Our target was the [ribosomal protein bS18]-alanine N-acetyltransferase from Tolumonas.

Target sequence: MKIEFIVPDKTHLQALYDIECRAHQYPWSHHLLSSNFGNRYFNGAILHQQQIIGFYIADLLLDESTLLNICIDPAWQGHGFGQQLLEHYLQQTAARGCIQWWLEVRASNITAQNLYQKMGYHEVGLRKNYYQNGNVSEDAFVMQRFQD

Starting minibinder sequence: MDELFEKFLKAVYKFLEKLSKGDSDFREIRMALSIRLNDFYYEEFKEENKGDPENLTPNSFREFKRDFRDNFREALKELLSSGEVKRILKRLRR

The predicted pose of the binder on its target:
């Protein structure tokens, strides 16, 4: 399938927010999403047929990057686009000197955990009750990828 | 005993110097310290928000960690530029 990658800016915010709300059980607010653009952020979007179908939000400071958010529009899940987007993120940050990558992931999100492990992340910690949404709490695994 | 400590300080100095330049030659040491530092960020975040548990959210931690990393990098740059580490290492070589 034909895909493209772009660096999104605030003109894409509504498209990203619509995907965010469809893809996550506990989506970021519009305000939070909009506050993650600027010099330290390293964001990307994946396009299929000239339509944004997924994105990531990350920071990049010197040699370290944290993946803060990543999702694929549910209509396009199950086609390998999530892996392609993550691979693009890793390649682009590595090209800019990144040697360590961090993320936190819900303990219940086995699919994402398996993808991260496939891409070289390892579980290195646990944050008890890190995710709290109303009366629901959930642990996070801390995962790190370190360039050899 | 003192010799081992001196060797440790030299390794930390070389690691800090390479870190400030984005060098990864000390991969194993850097990886171990990065895991330890990440845990330290989280413990400091919890302590700072001990009296306001509603602020113990992933988004608040992300902002805390980002700000802490910025301050840490600036402190590291100041330490290296001040010559303090070099003075300690020179003293140890005597």

Every structure and binding effect here was inferred by computation, and none was observed in an experiment.

The first trial was I35E, in the binder's second helix. The starting design, our baseline, could not be placed reliably on the target, so I35 had no known partners. The mutant's predicted binding was diminished. Putting a charge in place of a hydrophobic side chain may have been costly, but there were no dependable contacts to confirm that.

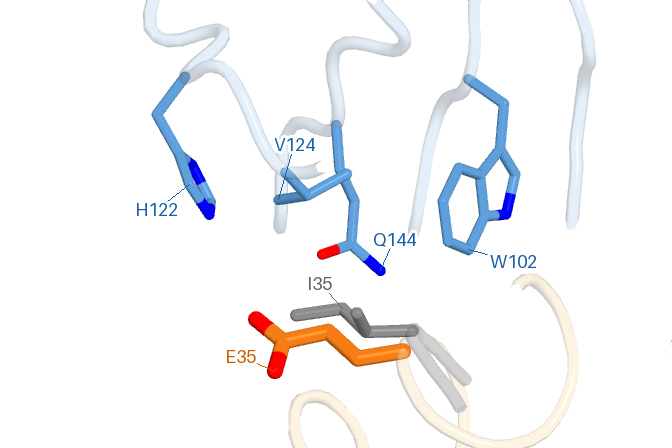
I35E is shown with the old side chain in gray, the new one in orange, and target W102, H122, V124 and Q144 in blue. Here and below, any dashes link polar atoms that lie close in one sampled model; a bond that most other predictions lack is treated as absent in the text.

Trial 2 combined P58H+K65A in the third helix, where the old contacts were equally uncertain. The computed effect on binding was unfavorable. The placement stayed unresolved, and neither substitution could be blamed alone.

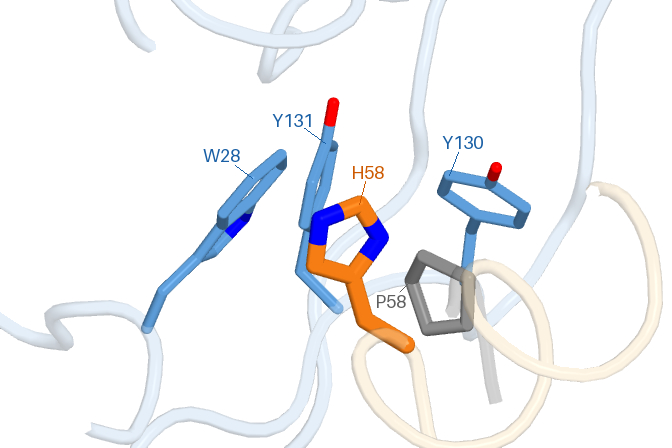
P58H is shown with target W28, Y130 and Y131.

Trial 3 made R27M in the second helix, replacing an arginine with no established partner. When this was modeled, the complex was essentially unaffected. It still lacked a defined arrangement, and the arginine stayed.

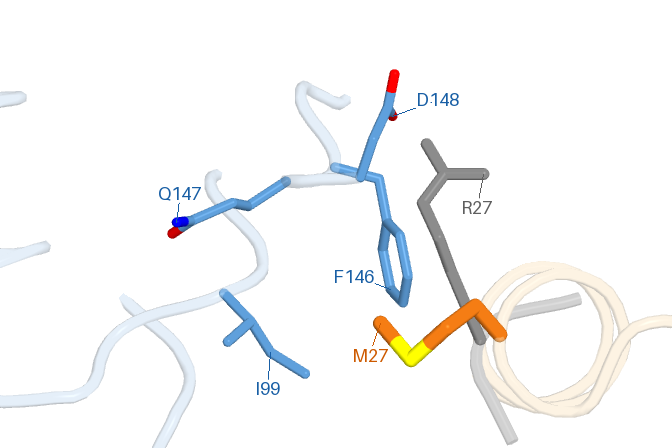
R27M is shown with target I99, F146, Q147 and D148.

Trial 4, F61S, took an aromatic ring with unknown contacts off the third helix. The binder was predicted to lose affinity relative to the baseline. Perhaps the hydrophobic bulk mattered for folding or binding, though neither structure was certain enough to tell.

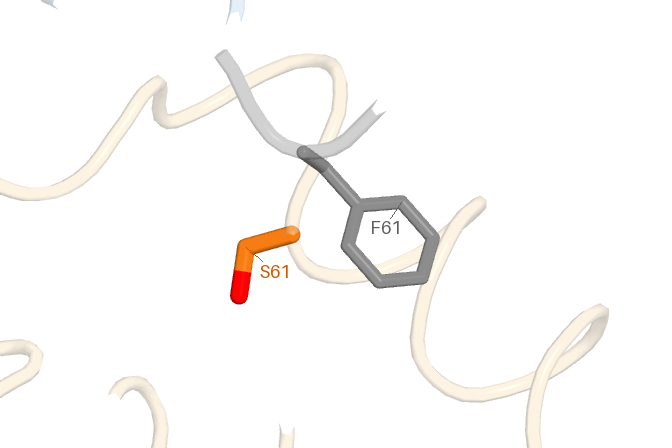
F61S is shown with the old binder laid onto the new pose and no target residue close enough to draw.

Trial 5 paired S34D+P58V, in the second and third helices, again with no old contacts to go on. In the model, association with the target seemed to deteriorate. No trustworthy pose emerged to explain why.

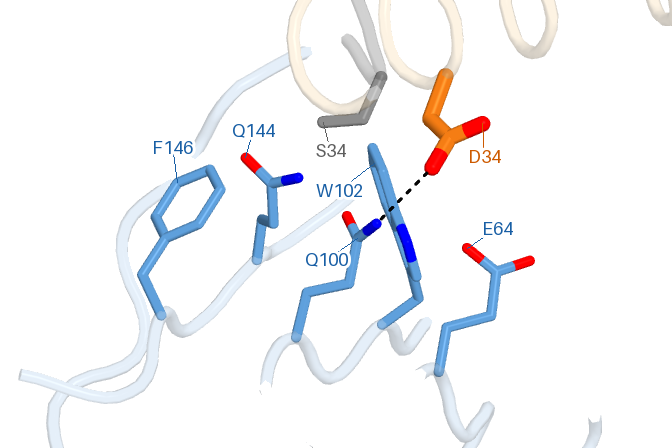
S34D is shown with target E64, Q100, W102, Q144 and F146.

Trial 6 was L56I, at a loop position whose partners were undetermined. The target was expected to be bound about as well as by the baseline. That seemed reasonable for two such similar side chains, and leucine was retained.

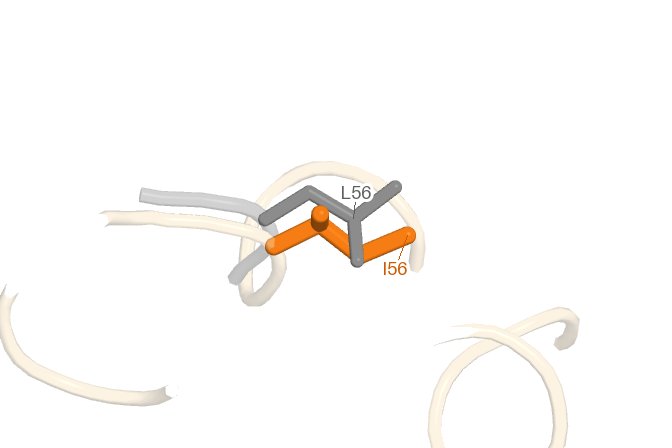
L56I is shown with no target residue in drawing range.

Trial 7, R69L, replaced a third-helix arginine that had no assignable contacts. Predicted binding was roughly preserved in this mutant. Its docking was as uncertain as before, and the substitution was dropped.

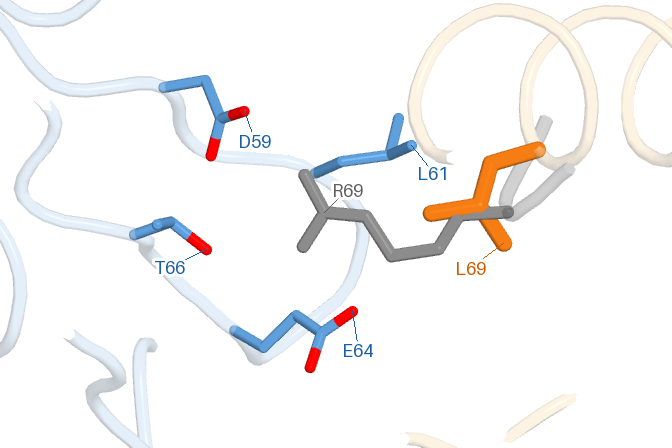
R69L is shown with target D59, L61, E64 and T66.

Trial 8 made S20W in the first helix, where the serine's relation to the target was unknown. The computed effect on binding was about null. The tryptophan found no consistent partner, which may be why its bulk counted for little. Our baseline was still the starting sequence.

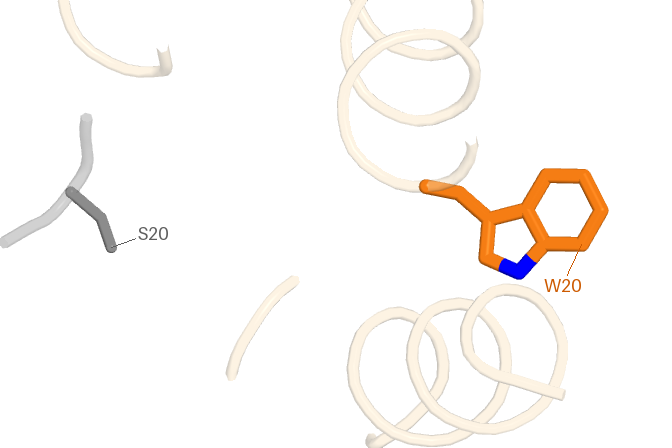
S20W is shown with the old binder overlaid on the new pose and no target residue near enough to include.

Trial 9 was R66Y, at another third-helix arginine without defined contacts. When it was modeled, the complex was stabilized, and this became the baseline. We now had a credible pose, with Y66 lying against target R40, D59 and L61 and hydrogen bonding to D59. Tyrosine plausibly suited this mixed patch: its ring could cover the leucine and its hydroxyl could meet the aspartate, without bringing a positive charge next to R40.

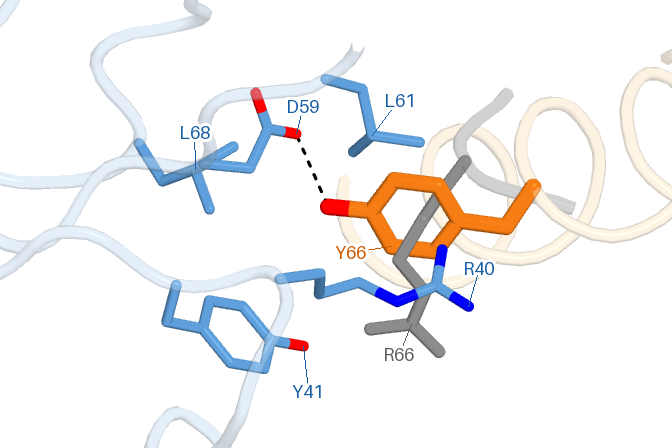
R66Y is shown with target R40, Y41, D59, L61 and L68.

Trial 10 combined M31L+Y66E. M31, in the second helix, had rested on target F146, and Y66 on the patch we just met. Predicted association seemed to deteriorate sharply, and the pair was rejected. The binder no longer had a settled position. Swapping the ring for an acid near target D59 was a likely cause, though M31L may have contributed.

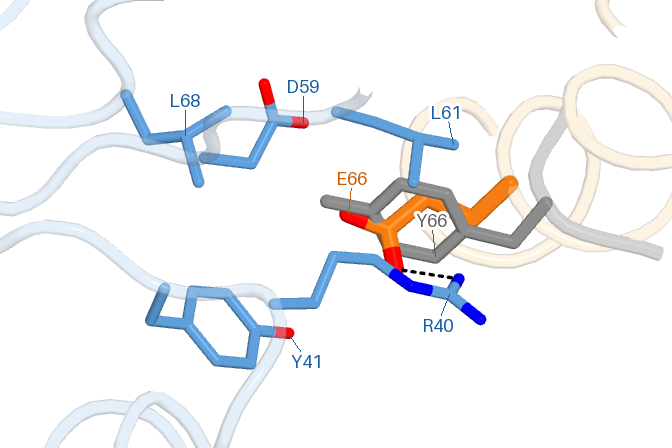
Y66E is shown with target R40, Y41, D59, L61 and L68.

Trial 11, M31R, changed only that methionine beside target F146. The target was expected to be bound better than by the baseline, so R31 was carried forward. It kept the F146 contact and added a hydrogen bond to target Q144. Elsewhere, binder R27 and E63 gained salt bridges to target D148 and R40, respectively. Arginine probably worked because its long stem could pack like methionine while its tip reached a polar partner.

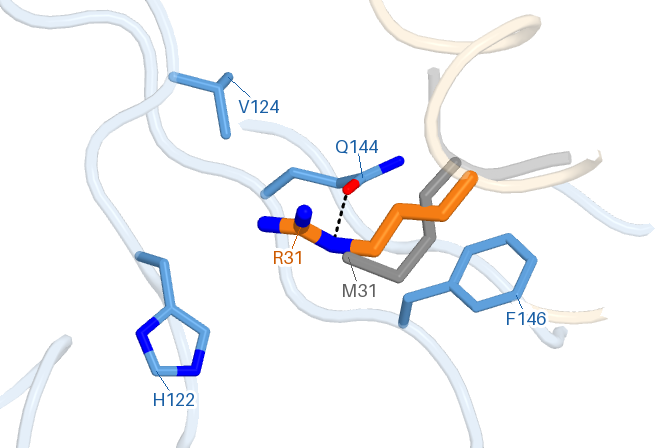
M31R is shown with target H122, V124, Q144 and F146.

Trial 12 was R62H, in the third helix. The arginine had hydrogen bonded to target N36 and leaned on L68. The mutant's predicted binding was greatly enhanced, and it became the baseline. H62 nestled against target T66 and L68 and hydrogen bonded to E104 and Y130. A compact ring that can both donate and accept hydrogen bonds apparently fitted this spot well. Other contacts shifted too: binder D67 replaced E63 as the salt-bridge partner of target R40, binder R73 reached target L62, and binder N38 lost a hydrogen bond to target R127.

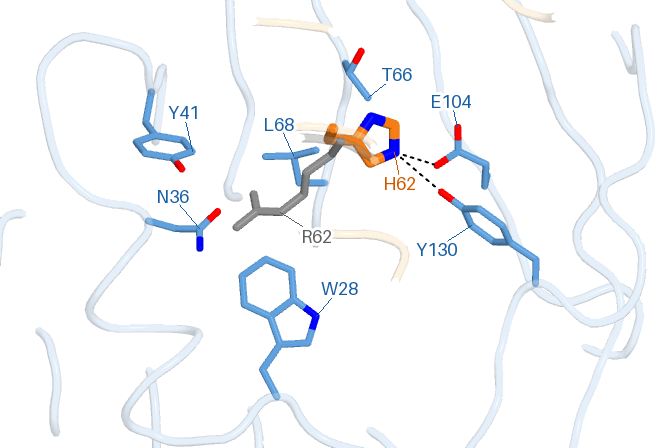
R62H is shown with target residues including N36, T66, L68, E104 and Y130.

Trial 13 combined N38H+Y66M. N38, in the second helix, had touched target W102, while Y66 covered target R40, D59 and L61. The computed effect on binding was unfavorable, and the baseline stood. H38 stayed against W102 and hydrogen bonded to it and to target E64, but M66 lacked the L61 contact. Binder K65 traded its salt bridge with target E64 for a hydrogen bond to target T66, against which binder H62 no longer packed. The losses presumably outweighed the new bonds, though we could not separate the two substitutions.

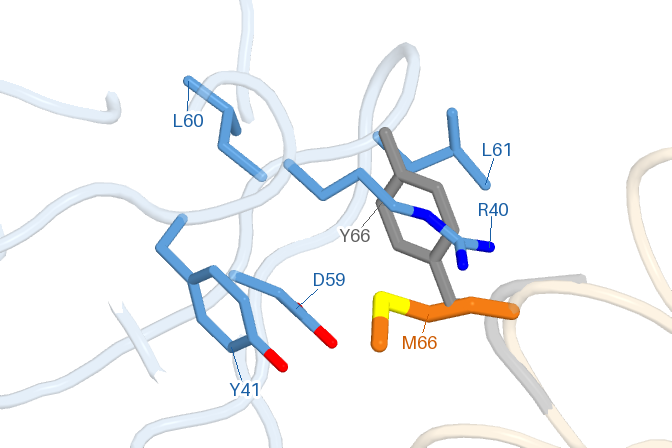
Y66M is shown with target R40, Y41, D59, L60 and L61.

Trial 14 made D2E+K18E in the first helix, where neither old residue had lasting contact with the target. The binder was predicted to show a large gain in affinity over the baseline, and both substitutions were kept. Neither glutamate engaged the target steadily either, although binder R73 now reached target L61 and binder K77 met target L62. An indirect effect through helix stability or overall charge was possible, but the contacts did not explain so large a gain or say which substitution mattered.

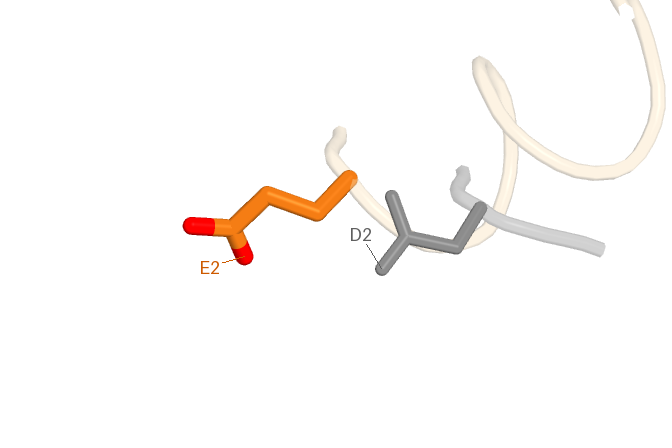
D2E is shown with the old binder superimposed on the new pose and no target residue close enough to draw.

Trial 15 was N38M+Y66D, again replacing the asparagine on target W102 and the tyrosine on target R40, D59 and L61. Modeled association seemed to deteriorate severely, and the pair was discarded. M38 still touched W102. D66 still touched R40 and L61, but put its negative charge close to D59. Binder S34 gained a hydrogen bond to target Q100, binder D70 formed a salt bridge with R40, and binder K65 switched from target E64 to D59. The recently gained contacts of R73 and K77 disappeared. Repulsion between the acids was a plausible cause, consistent with trial 10, although neither trial isolated position 66.

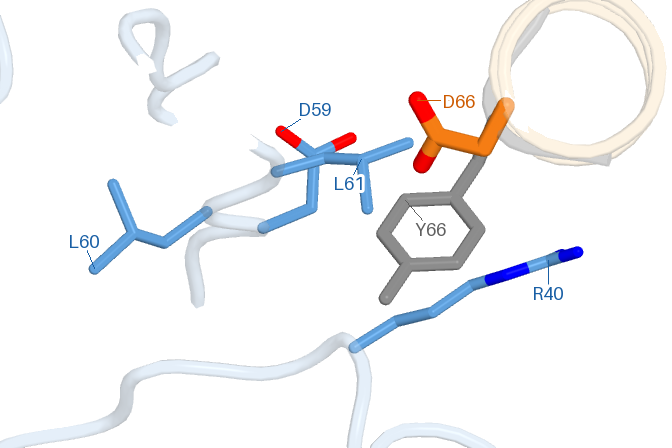
Y66D is shown with target R40, D59, L60 and L61.

Trial 16 made R27Y. By now R27 lay against target F146 and D148, with a hydrogen bond to the F146 backbone and a salt bridge to D148. The target was expected to be bound worse than by the baseline, so arginine remained. Tyrosine kept only the packing on F146, and binder R73 and K77 let go of target L61 and L62, respectively. The arginine's polar contacts probably mattered in this pose. Methionine had been tolerated here earlier, but before any such contacts were established.

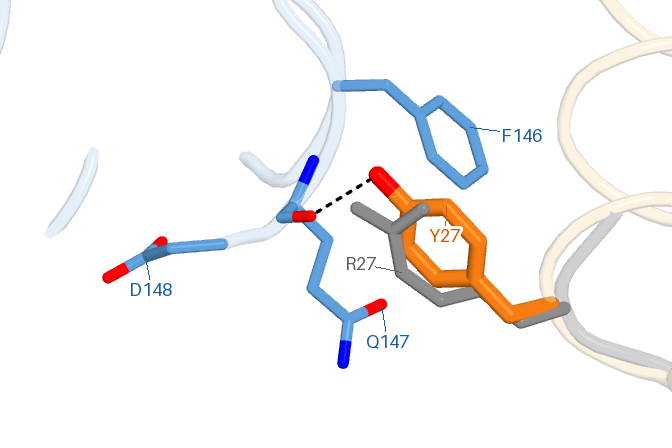
R27Y is shown with target F146, Q147 and D148.

Trial 17, E63R, reversed the charge of a third-helix residue that only grazed target R40 and Y41. The mutant's predicted binding was diminished, and it was not kept. R63 hydrogen bonded to target S35, including its backbone, but the same R73 and K77 contacts were lost. A positive charge near target R40, or the reach toward S35, may have nudged the helix out of position.

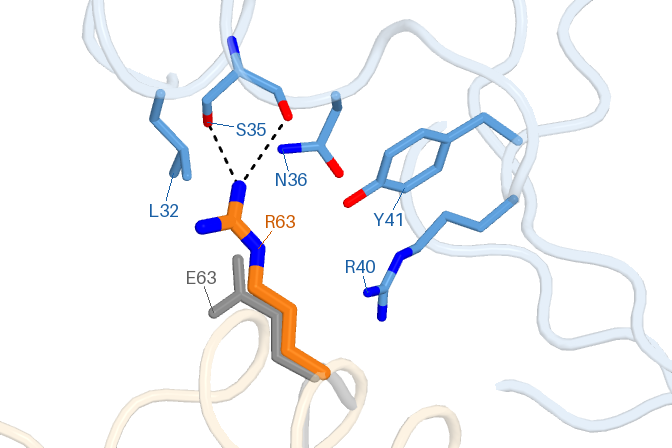
E63R is shown with target L32, S35, N36, R40 and Y41.

The best design was therefore the one from trial 14, carrying D2E+K18E+M31R+R62H+Y66 in place of R66. It had a confidently modeled interface and was predicted to bind far better than the start.

Final sequence: MEELFEKFLKAVYKFLEELSKGDSDFREIRRALSIRLNDFYYEEFKEENKGDPENLTPNSFHEFKYDFRDNFREALKELLSSGEVKRILKRLRR

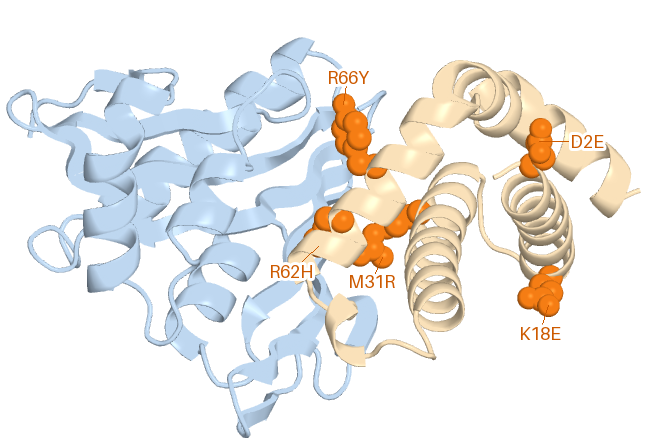
The whole final complex is shown with the target in pale blue, the binder in pale orange, and side chains that differ from the start as orange spheres.

So what did this target want? The predictions favored an interface carried by the binder's second and third helices. The clearest preferences, each tested alone, were an aromatic tyrosine at 66 against target R40, D59 and L61, a compact, hydrogen-bonding histidine at 62 reaching target E104 and Y130, and a long, polar-tipped arginine at 31 on target Q144 and F146. Arginine at 27, paired with target D148, was also preferred to tyrosine.

Around these, binder I35 covered target W102 and V124, and binder Y42, P58 and F61 gathered on target Y130. Binder D39 and D67 paired with target R127 and R40, binder K65 and R69 with target E64, and the long side chains of binder R73 and K77 lay along the target's L61 and L62 patch. Away from the interface, the predictions favored glutamates at 2 and 18, tested only together.

They disfavored an acid at 35, a small polar residue at 61 and arginine at 63. On the weaker evidence of paired substitutions, they also argued for leaving P58 alone and against an acid or methionine at 66. New hydrogen bonds did not improve predicted binding when they came at the expense of the third helix's packing on target L61 and L62.